A lysine flanked by glutamates stands out on one helix of the target, the bacterial copper chaperone CopZ. An antibody Fv is modelled against this helix and the strand beside it.

Target sequence: MESVSINVQGMSCGHCVSAVEGSVSKLSGVSSVKVDLGANLVEVTFDKEAVSLEKIKAEIEEQGYDVVA

Starting Fv: VH: QVQLVQSGAEVKKPGASVKVSCKASGYDFLKSNIHWVRQAPGQGLEWMGRIFPGNGRTKYAPRLQDRVTMTRDTSTSTVYMELSSLRSEDTAVYYCARFRNYKPDYWGQGTTVTVSS VL: DVVMTQSPLSLPVTLGQPASISCKSSQSVEDKYGTISLNWFQQRPGQSPRRLIYWASHRDSGVPDRFSGSGSGTDFTLKISRVEAEDVGVYYCMQTLQSPYTFGQGTRLEIK

Here is the predicted structure of the unmutated complex.
């Protein structure tokens, strides 16, 4: 299991939390996801043999938010 | 099967506005960004911006942000791109597209917009 | 803006021979997480573009395995191991790391 903090812009409300957590948690290999709106972070714990970090970031971007380079 | 079907060709005068539609089917419209890309005659591709239909959030290319507006109608699964204060340089084919990493991309058929006096 | 520069701009190739297209970015298209946001598109004559490669080297589903992408940093390459008649068209690289997303100028591949 690996953990990552992903810096994400454009999340401004609790609805954003539900959208990001809901979509990312559905990816096979993700064990937990938590949005910290105050810090602009998405905290993800995942099995790198089952899902890539690239796929997790892509899922966040598909919710209309920006992963900060 | 995913489809993006765009509105028909438009001829406009300089200073006018154009609004191109892109109707999506075959996937969850609310869950994927739609991008707009244009191509002037004989030229390459230019990214104009994107909209996320689930919440209407947009991101525009800075060169166009004062003239472009992207909206959506969730009841018809349709996104719109409106470009105002048209110039001859805006003559192009305008595409809507869904680019999604690790999943196939899909493109509309293109909409030709001609700006001439 | 990140400027994407392709070479060559015109690429005549004999059927069955390899082809190679270069794309150079004015700055890195790799984010702090190690993701390379570099894509390759094909546009056949009279058609909409179609993506071939994402994340520099990952082929989209349905793209023939004669297409491959490679590279890192600022230097990227699309290779076609054996050119077929259906490969005629214009190829674009595109970065999606930062707004505005930008394309290369295109490389026109044709059979000689």
């Amino acid at each position: 299991m690996e953990s990552v903090s992903i810096n994400v812009q454009g999340m401004s409300c609790g609805h954003c939390v539900s959208a990001v957590e809901g979509s990312v948690s559905k990816l096979s290999g993700v064990s937990s996801v938590k949005v910290d709106l105050g810090a602009n972070l998405v905290e993800v714990t995942f099995d790198k043999e089952a899902v890539s970090l690239e796929k997790i970031k892509a899922e966040i971007e598909e919710q209309g938010y920006d992963v900060v380079a | 099967q995913v489809q993006l079907v765009q509105s028909g060709a438009e001829v406009k005068k300089p200073g006018a506005s154009v609004k191109v539609s892109c109707k999506a089917s075959g996937y969850d419209f609310l869950k994927s960004n739609i991008h707009w890309v244009r191509q002037a005659p004989g030229q390459g591709l230019e990214w104009m911006g994107r909209i996320f239909p689930g919440n209407g959030r947009t991101k525009y290319a800075p060169r166009l942000q004062d003239r472009v507006t992207m909206t959506r109608d969730t009841s018809t699964s349709t996104v719109y791109m409106e470009l105002s204060s048209l110039r001859s340089e805006d003559t192009a084919v305008y595409y809507c597209a869904r680019f999604r990493n690790y999943k196939p991309d899909y493109w509309g058929q293109g909409t030709t917009v001609t700006v001439s006096s | 803006d990140v400027v994407m520069t392709q070479s060559p701009l015109s690429l005549p190739v004999t059927l069955g021979q390899p082809a190679s297209i270069s794309c150079k970015s004015s700055q890195s298209v790799e984010d702090k997480y190690g993701t390379i946001s570099l894509n390759w598109f094909q546009q056949r004559p009279g058609q909409s573009p179609r993506r071939l490669i994402y994340w520099a080297s990952h082929r989209d589903s349905g793209v023939p395995d004669r297409f491959s992408g490679s590279g890192s940093g600022t230097d990227f390459t699309l290779k076609i191991s054996r050119v077929e008649a259906e490969d005629v068209g214009v190829y674009y690289c595109m970065q999606t790391l930062q707004s505005p997303y930008t394309f290369g100028q295109g490389t026109r591949l044709e059979i000689k």

Every structure and outcome here reflects how a prediction model sees the interface, and none comes from an experiment. Numbering is sequential along each chain, and antibody residues are marked heavy or light.

## Design 1

What follows from swapping heavy lysine 31 to tyrosine, light aspartate 31 to tyrosine and light threonine 35 to glutamate?

Result: The design ranks lower than the start. Originally, light Asp31 forms a salt bridge with target Lys57, light Thr35 hydrogen-bonds to it, and heavy Lys31 only grazes CopZ. The variant cannot be placed reliably, and no single swap can be blamed.

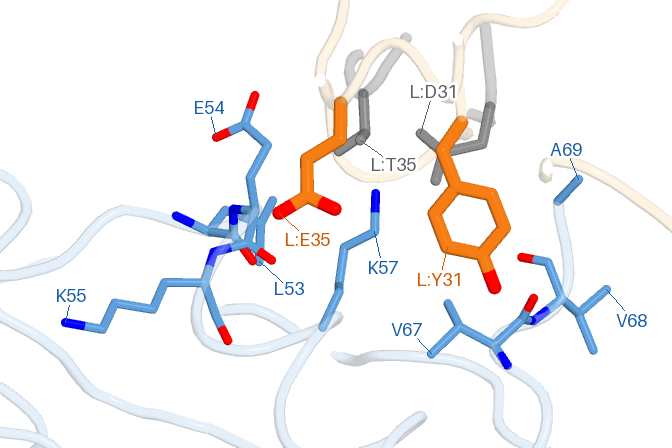
Light aspartate 31 to tyrosine and threonine 35 to glutamate, overlaid on the earlier pose, with old side chains gray, new ones orange and target residues, including Glu54 and Lys57, blue. Each close-up shows one of several predicted models, with close polar atoms joined by dashes; the text goes by what most predictions agree on, which may be fewer bonds.

## Design 2

How does light threonine 35 to aspartate, in CDR-L1, fare?

Result: It scores below the start. The threonine rests against target Glu54, so an acid here may be repelled, though the new pose is uncertain.

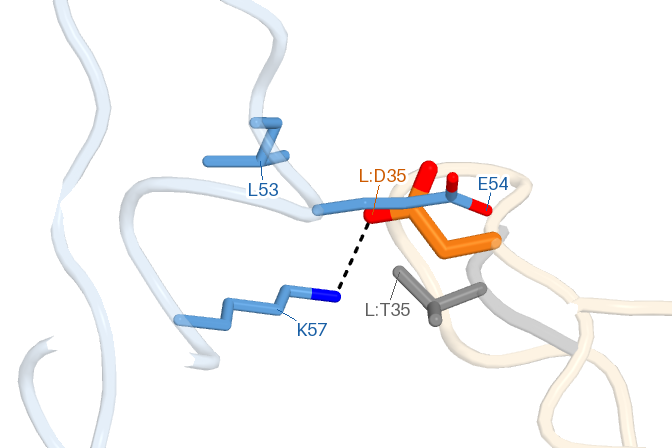
Light threonine 35 to aspartate, beside target Glu54 and Lys57.

## Design 3

What does light tyrosine 33 to leucine do in the same loop?

Result: The swap is predicted to diminish binding. The tyrosine lies against target Val4, Ile6, Leu53, Lys57 and Val67 and hydrogen-bonds to the backbone of Ser5 and Asn7. Leucine lacks both ring and hydroxyl, which may explain why no dependable pose emerges.

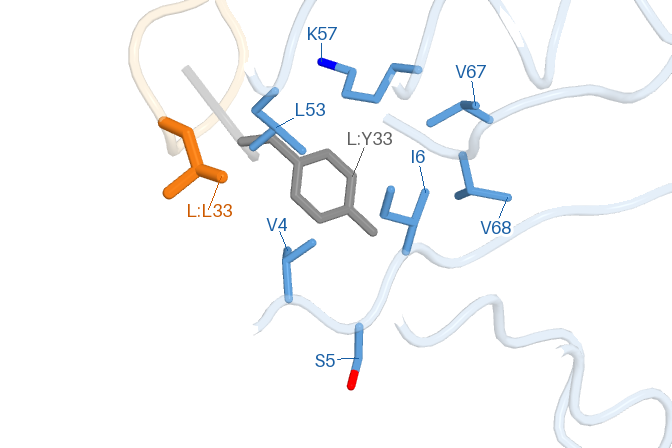
Light tyrosine 33 to leucine, overlaid on the earlier pose near target Ile6, Leu53 and Lys57.

## Design 4

Where does light aspartate 31 to serine rank?

Result: It ranks lower than the start. The docking becomes uncertain, plausibly because neutral serine cannot keep the salt bridge to target Lys57.

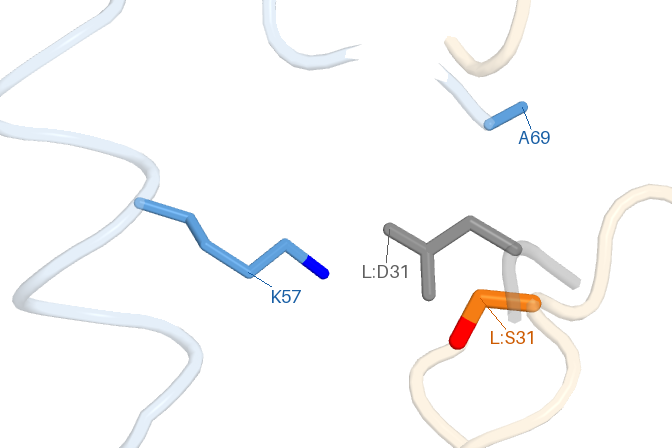
Light aspartate 31 to serine, overlaid on the earlier pose near target Lys57 and Ala69.

## Design 5

What about heavy tyrosine 102 to glutamate, in CDR-H3?

Result: By the score, it is inferior to the start. The tyrosine covers target Lys55 and Ala58 and hydrogen-bonds to Glu59. Glutamate gives no trustworthy pose, perhaps because it removes the ring and puts like charges together.

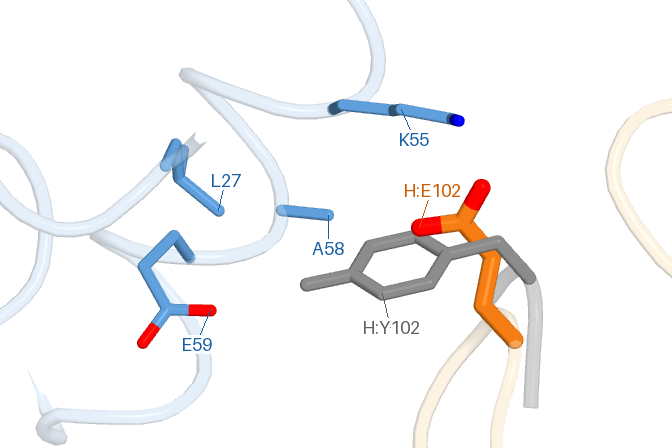
Heavy tyrosine 102 to glutamate, beside target Lys55, Ala58 and Glu59.

## Design 6

How does light threonine 96 to arginine, in CDR-L3, compare?

Result: It scores far above the start and becomes the current lead. Threonine makes no lasting contact, whereas the long, positive arginine reaches target Glu62. That salt bridge probably outweighs the loss of heavy Arg57's bond to the target Gly64 backbone and light Tyr33's contact with target Val4.

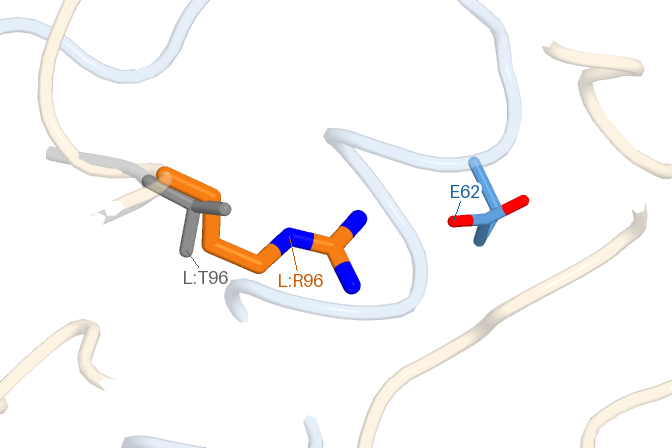
Light threonine 96 to arginine, with target Glu62.

## Design 7

What comes of heavy arginine 50 to valine, heavy phenylalanine 52 to valine and light aspartate 31 to glutamate?

Result: The design ranks far lower than the current lead. In the lead's CDR-H2, heavy Arg50 pairs with target Asp66 and heavy Phe52 lies across target Glu62, Gln63 and Gly64. Small valines probably replace neither, but the pose is unresolved and the light swap may also contribute.

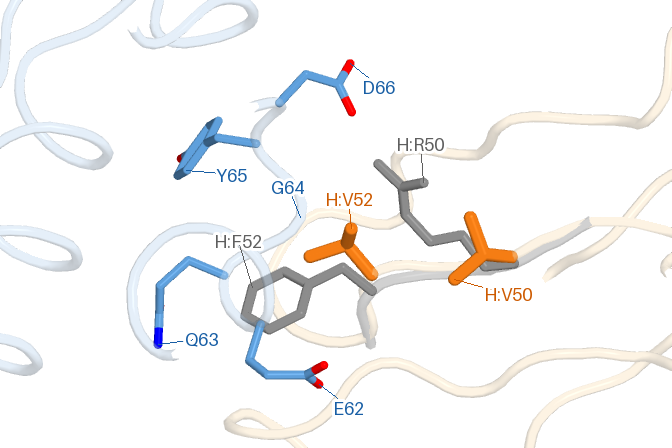
Heavy arginine 50 and phenylalanine 52, each to valine, overlaid on the earlier pose near target Glu62 through Asp66.

## Design 8

How do heavy arginine 57 to threonine, heavy arginine 100 to asparagine and light aspartate 31 to tyrosine fare together?

Result: They are predicted to diminish binding sharply. In the current lead, heavy Arg57 bonds to the target Gly10 backbone, while heavy Arg100 and light Asp31 form salt bridges with target Glu59 and Lys57, respectively. No convincing complex emerges, and the swaps' effects cannot be separated.

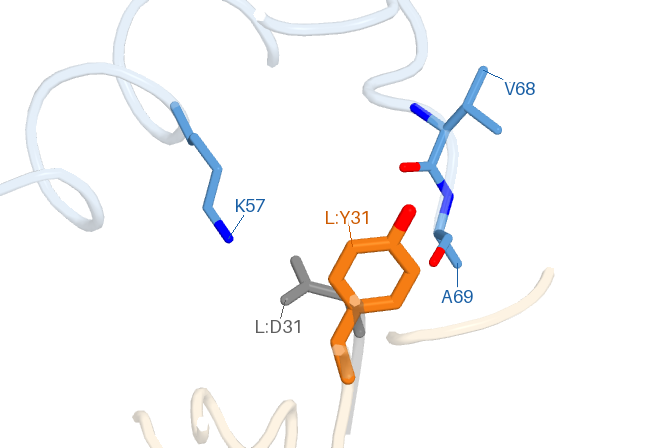
Light aspartate 31 to tyrosine, overlaid on the earlier pose near target Lys57 and Ala69.

## Design 9

What does heavy phenylalanine 52 to isoleucine do?

Result: It scores far below the current lead. The placement is uncertain, but a branched side chain may fit target Glu62, Gln63 and Gly64 less well than a flat ring.

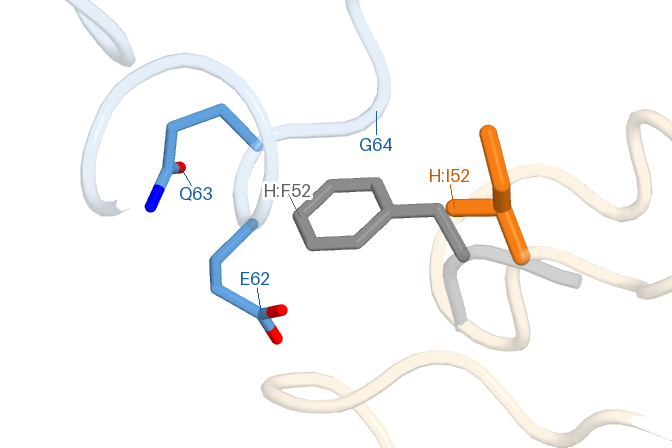
Heavy phenylalanine 52 to isoleucine, beside target Glu62, Gln63 and Gly64.

## Design 10

Where does heavy asparagine 33 to serine, in CDR-H1, rank?

Result: It ranks lower than the current lead. Serine keeps the main-chain hydrogen bond to target Glu62 but loses the bond to the Glu61 backbone, probably for lack of reach. New contacts from heavy Arg57 and Arg100 apparently do not compensate.

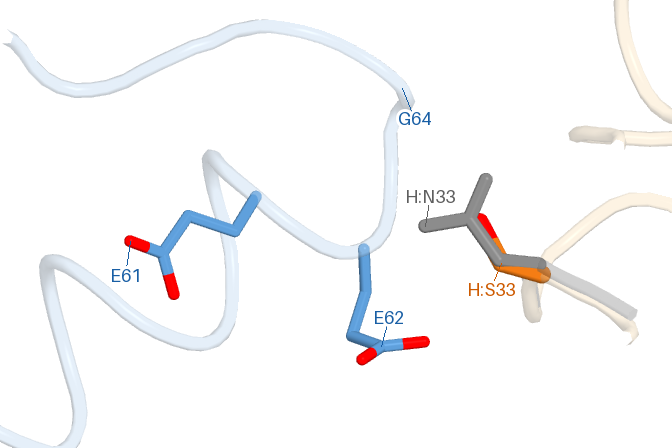
Heavy asparagine 33 to serine, beside target Glu61 and Glu62.

## Design 11

What follows from heavy arginine 50 to phenylalanine, heavy arginine 100 to lysine and light tryptophan 55 to aspartate?

Result: The combination is far inferior to the current lead by the score. It removes a charge paired with target Asp66, shortens the partner of Glu59 and replaces the CDR-L2 ring against target Glu54 and Lys55 with an acid. Any of these could matter, and the new contacts are uncertain.

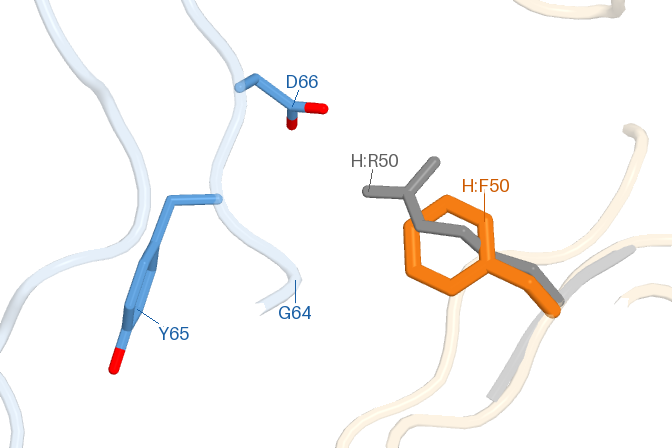
Heavy arginine 50 to phenylalanine, overlaid on the earlier pose near target Gly64 and Asp66.

## Design 12

How does heavy arginine 100 to histidine compare?

Result: It scores about level with the current lead and is not kept. Histidine still touches target Glu62 but loses the Glu59 salt bridge. Among other shifts, heavy Asn101 gains contacts with target Ala58 and Glu61, possibly offsetting the loss.

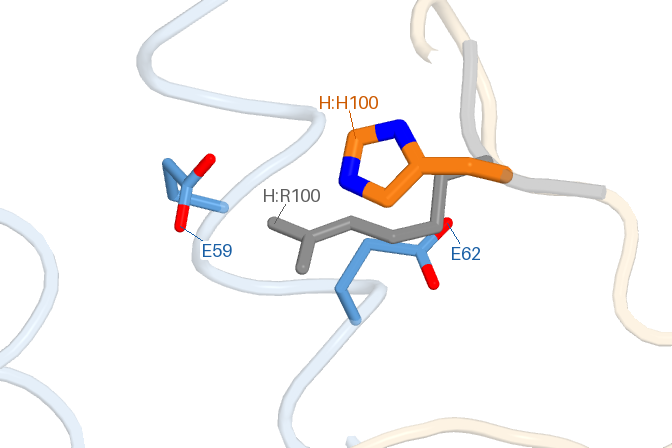
Heavy arginine 100 to histidine, beside target Glu59 and Glu62.

## Design 13

What about heavy tyrosine 102 to aspartate?

Result: This swap is predicted to diminish binding. Aspartate gains a salt bridge with target Lys55 but gives up the ring's packing and the bond to Glu59. As with glutamate, charge seems a poor substitute for tyrosine here.

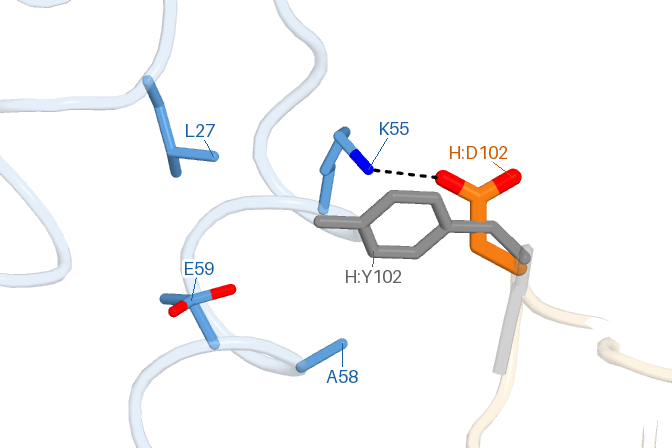
Heavy tyrosine 102 to aspartate, beside target Lys55, Ala58 and Glu59.

## Design 14

What does heavy phenylalanine 99 to leucine do in CDR-H3?

Result: It is predicted to boost binding, and this design becomes the current lead. Phenylalanine has no stable contact and leucine only brushes target Glu62, so the effect may be indirect. Heavy Ser32 gains a hydrogen bond to target Glu62, and heavy Arg50 and Arg57 engage target Gly64, while the bond to Gly10 and the Glu59 salt bridge disappear.

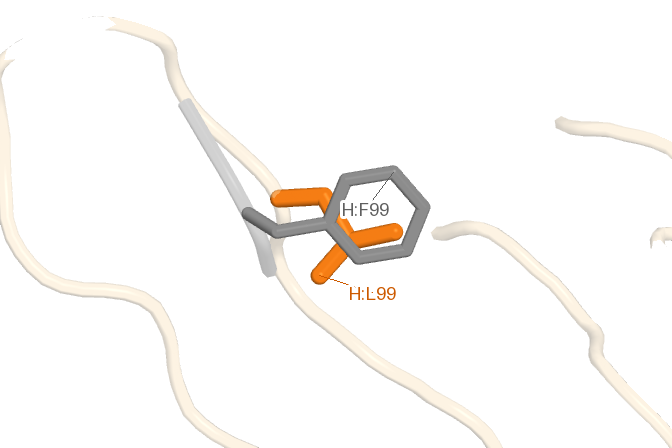
Heavy phenylalanine 99 to leucine, with no target residue near enough to draw.

## Design 15

How do heavy asparagine 55 to alanine, light lysine 32 to arginine and light threonine 35 to serine fare together?

Result: The design is superior by the score, and all three swaps enter the current lead. Heavy Ala55 drops faint contacts with target Gln63 and Tyr65. Light Arg32 trades a hydrogen bond to target Asn7 for one to the Ala69 backbone, and light Ser35 preserves threonine's contacts. This design alone cannot assign the credit.

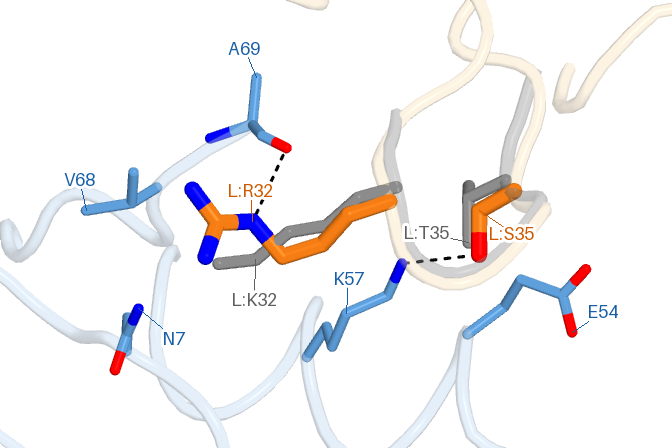
Light lysine 32 to arginine and threonine 35 to serine, near target Asn7, Glu54, Lys57 and Ala69.

## Design 16

Where does heavy phenylalanine 52 to histidine rank?

Result: It roughly ties with the current lead, which stays. Histidine lies against target Gln63 and Gly64 and hydrogen-bonds to the Glu62 backbone. Set beside isoleucine, it suggests that a flat ring matters more than hydrophobicity.

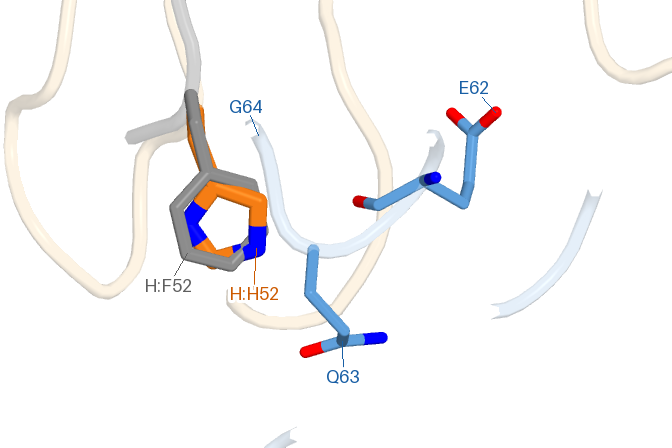
Heavy phenylalanine 52 to histidine, beside target Glu62, Gln63 and Gly64.

## Design 17

What happens on returning light arginine 32 to lysine?

Result: The ranking is essentially unchanged, and the current lead keeps arginine. Lysine regains the bond to target Asn7 and retains main-chain pairing with Ala69. The gain in design 15 therefore probably owes more to one or both of the other swaps.

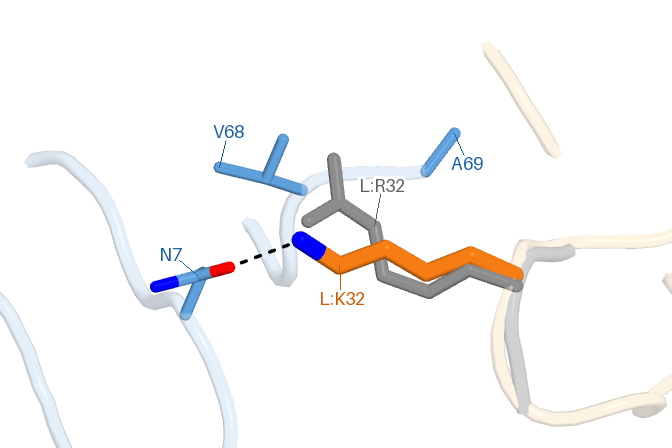
Light arginine 32 to lysine, beside target Asn7 and Ala69.

## Design 18

What comes of heavy phenylalanine 52 to tyrosine, heavy tyrosine 102 to phenylalanine and light tryptophan 55 to arginine?

Result: The design scores far below the current lead. Heavy Tyr52 keeps the old packing, heavy Phe102 loses the bond to target Glu59 while adding contact with Glu54, and light Arg55 no longer touches target Lys55. These modest changes do not clearly explain so large a drop.

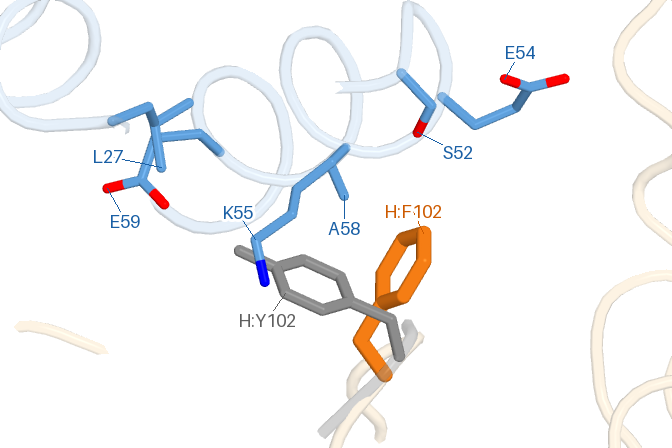
Heavy tyrosine 102 to phenylalanine, near target Glu54, Lys55, Ala58 and Glu59.

## What the predictions favor

Design 15 is the overall best, ranking far higher than the start with a confidently predicted interface. It carries light Arg32, Ser35 and Arg96 with heavy Ala55 and Leu99.

Final Fv: VH: QVQLVQSGAEVKKPGASVKVSCKASGYDFLKSNIHWVRQAPGQGLEWMGRIFPGAGRTKYAPRLQDRVTMTRDTSTSTVYMELSSLRSEDTAVYYCARLRNYKPDYWGQGTTVTVSS VL: DVVMTQSPLSLPVTLGQPASISCKSSQSVEDRYGSISLNWFQQRPGQSPRRLIYWASHRDSGVPDRFSGSGSGTDFTLKISRVEAEDVGVYYCMQRLQSPYTFGQGTRLEIK

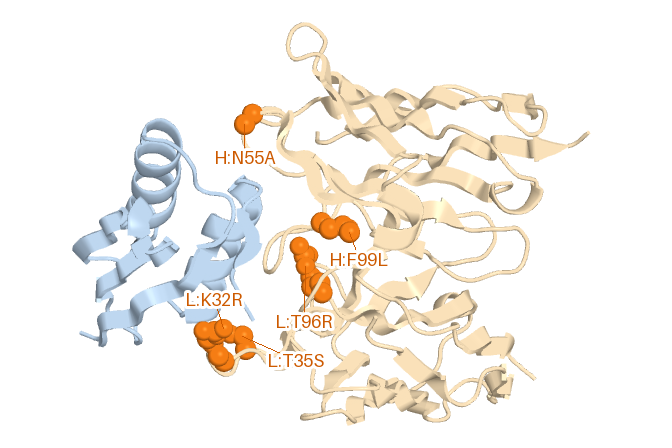
The final complex, with the target pale blue, the binder pale orange and side chains that differ from the start as orange spheres.

The predictions favor matched charges: light Asp31 opposite target Lys57, and heavy Arg50 and Lys59 around target Asp66. Light Arg96 brings the largest gain, although its salt bridge to target Glu62 is not among the final model's main contacts.

They also favor tyrosines at light 33 and heavy 102 for packing and hydrogen bonding, phenylalanine or histidine at heavy 52, and asparagine at heavy 33 to reach the target backbone. Leucine suits heavy 99, and a small hydroxyl side chain suits light 35, while light 32 and heavy 100 tolerate some change. They disfavor acids at light 35 or heavy 102, aliphatic replacements for the rings at light 33 or heavy 52, and loss of the charge at light 31.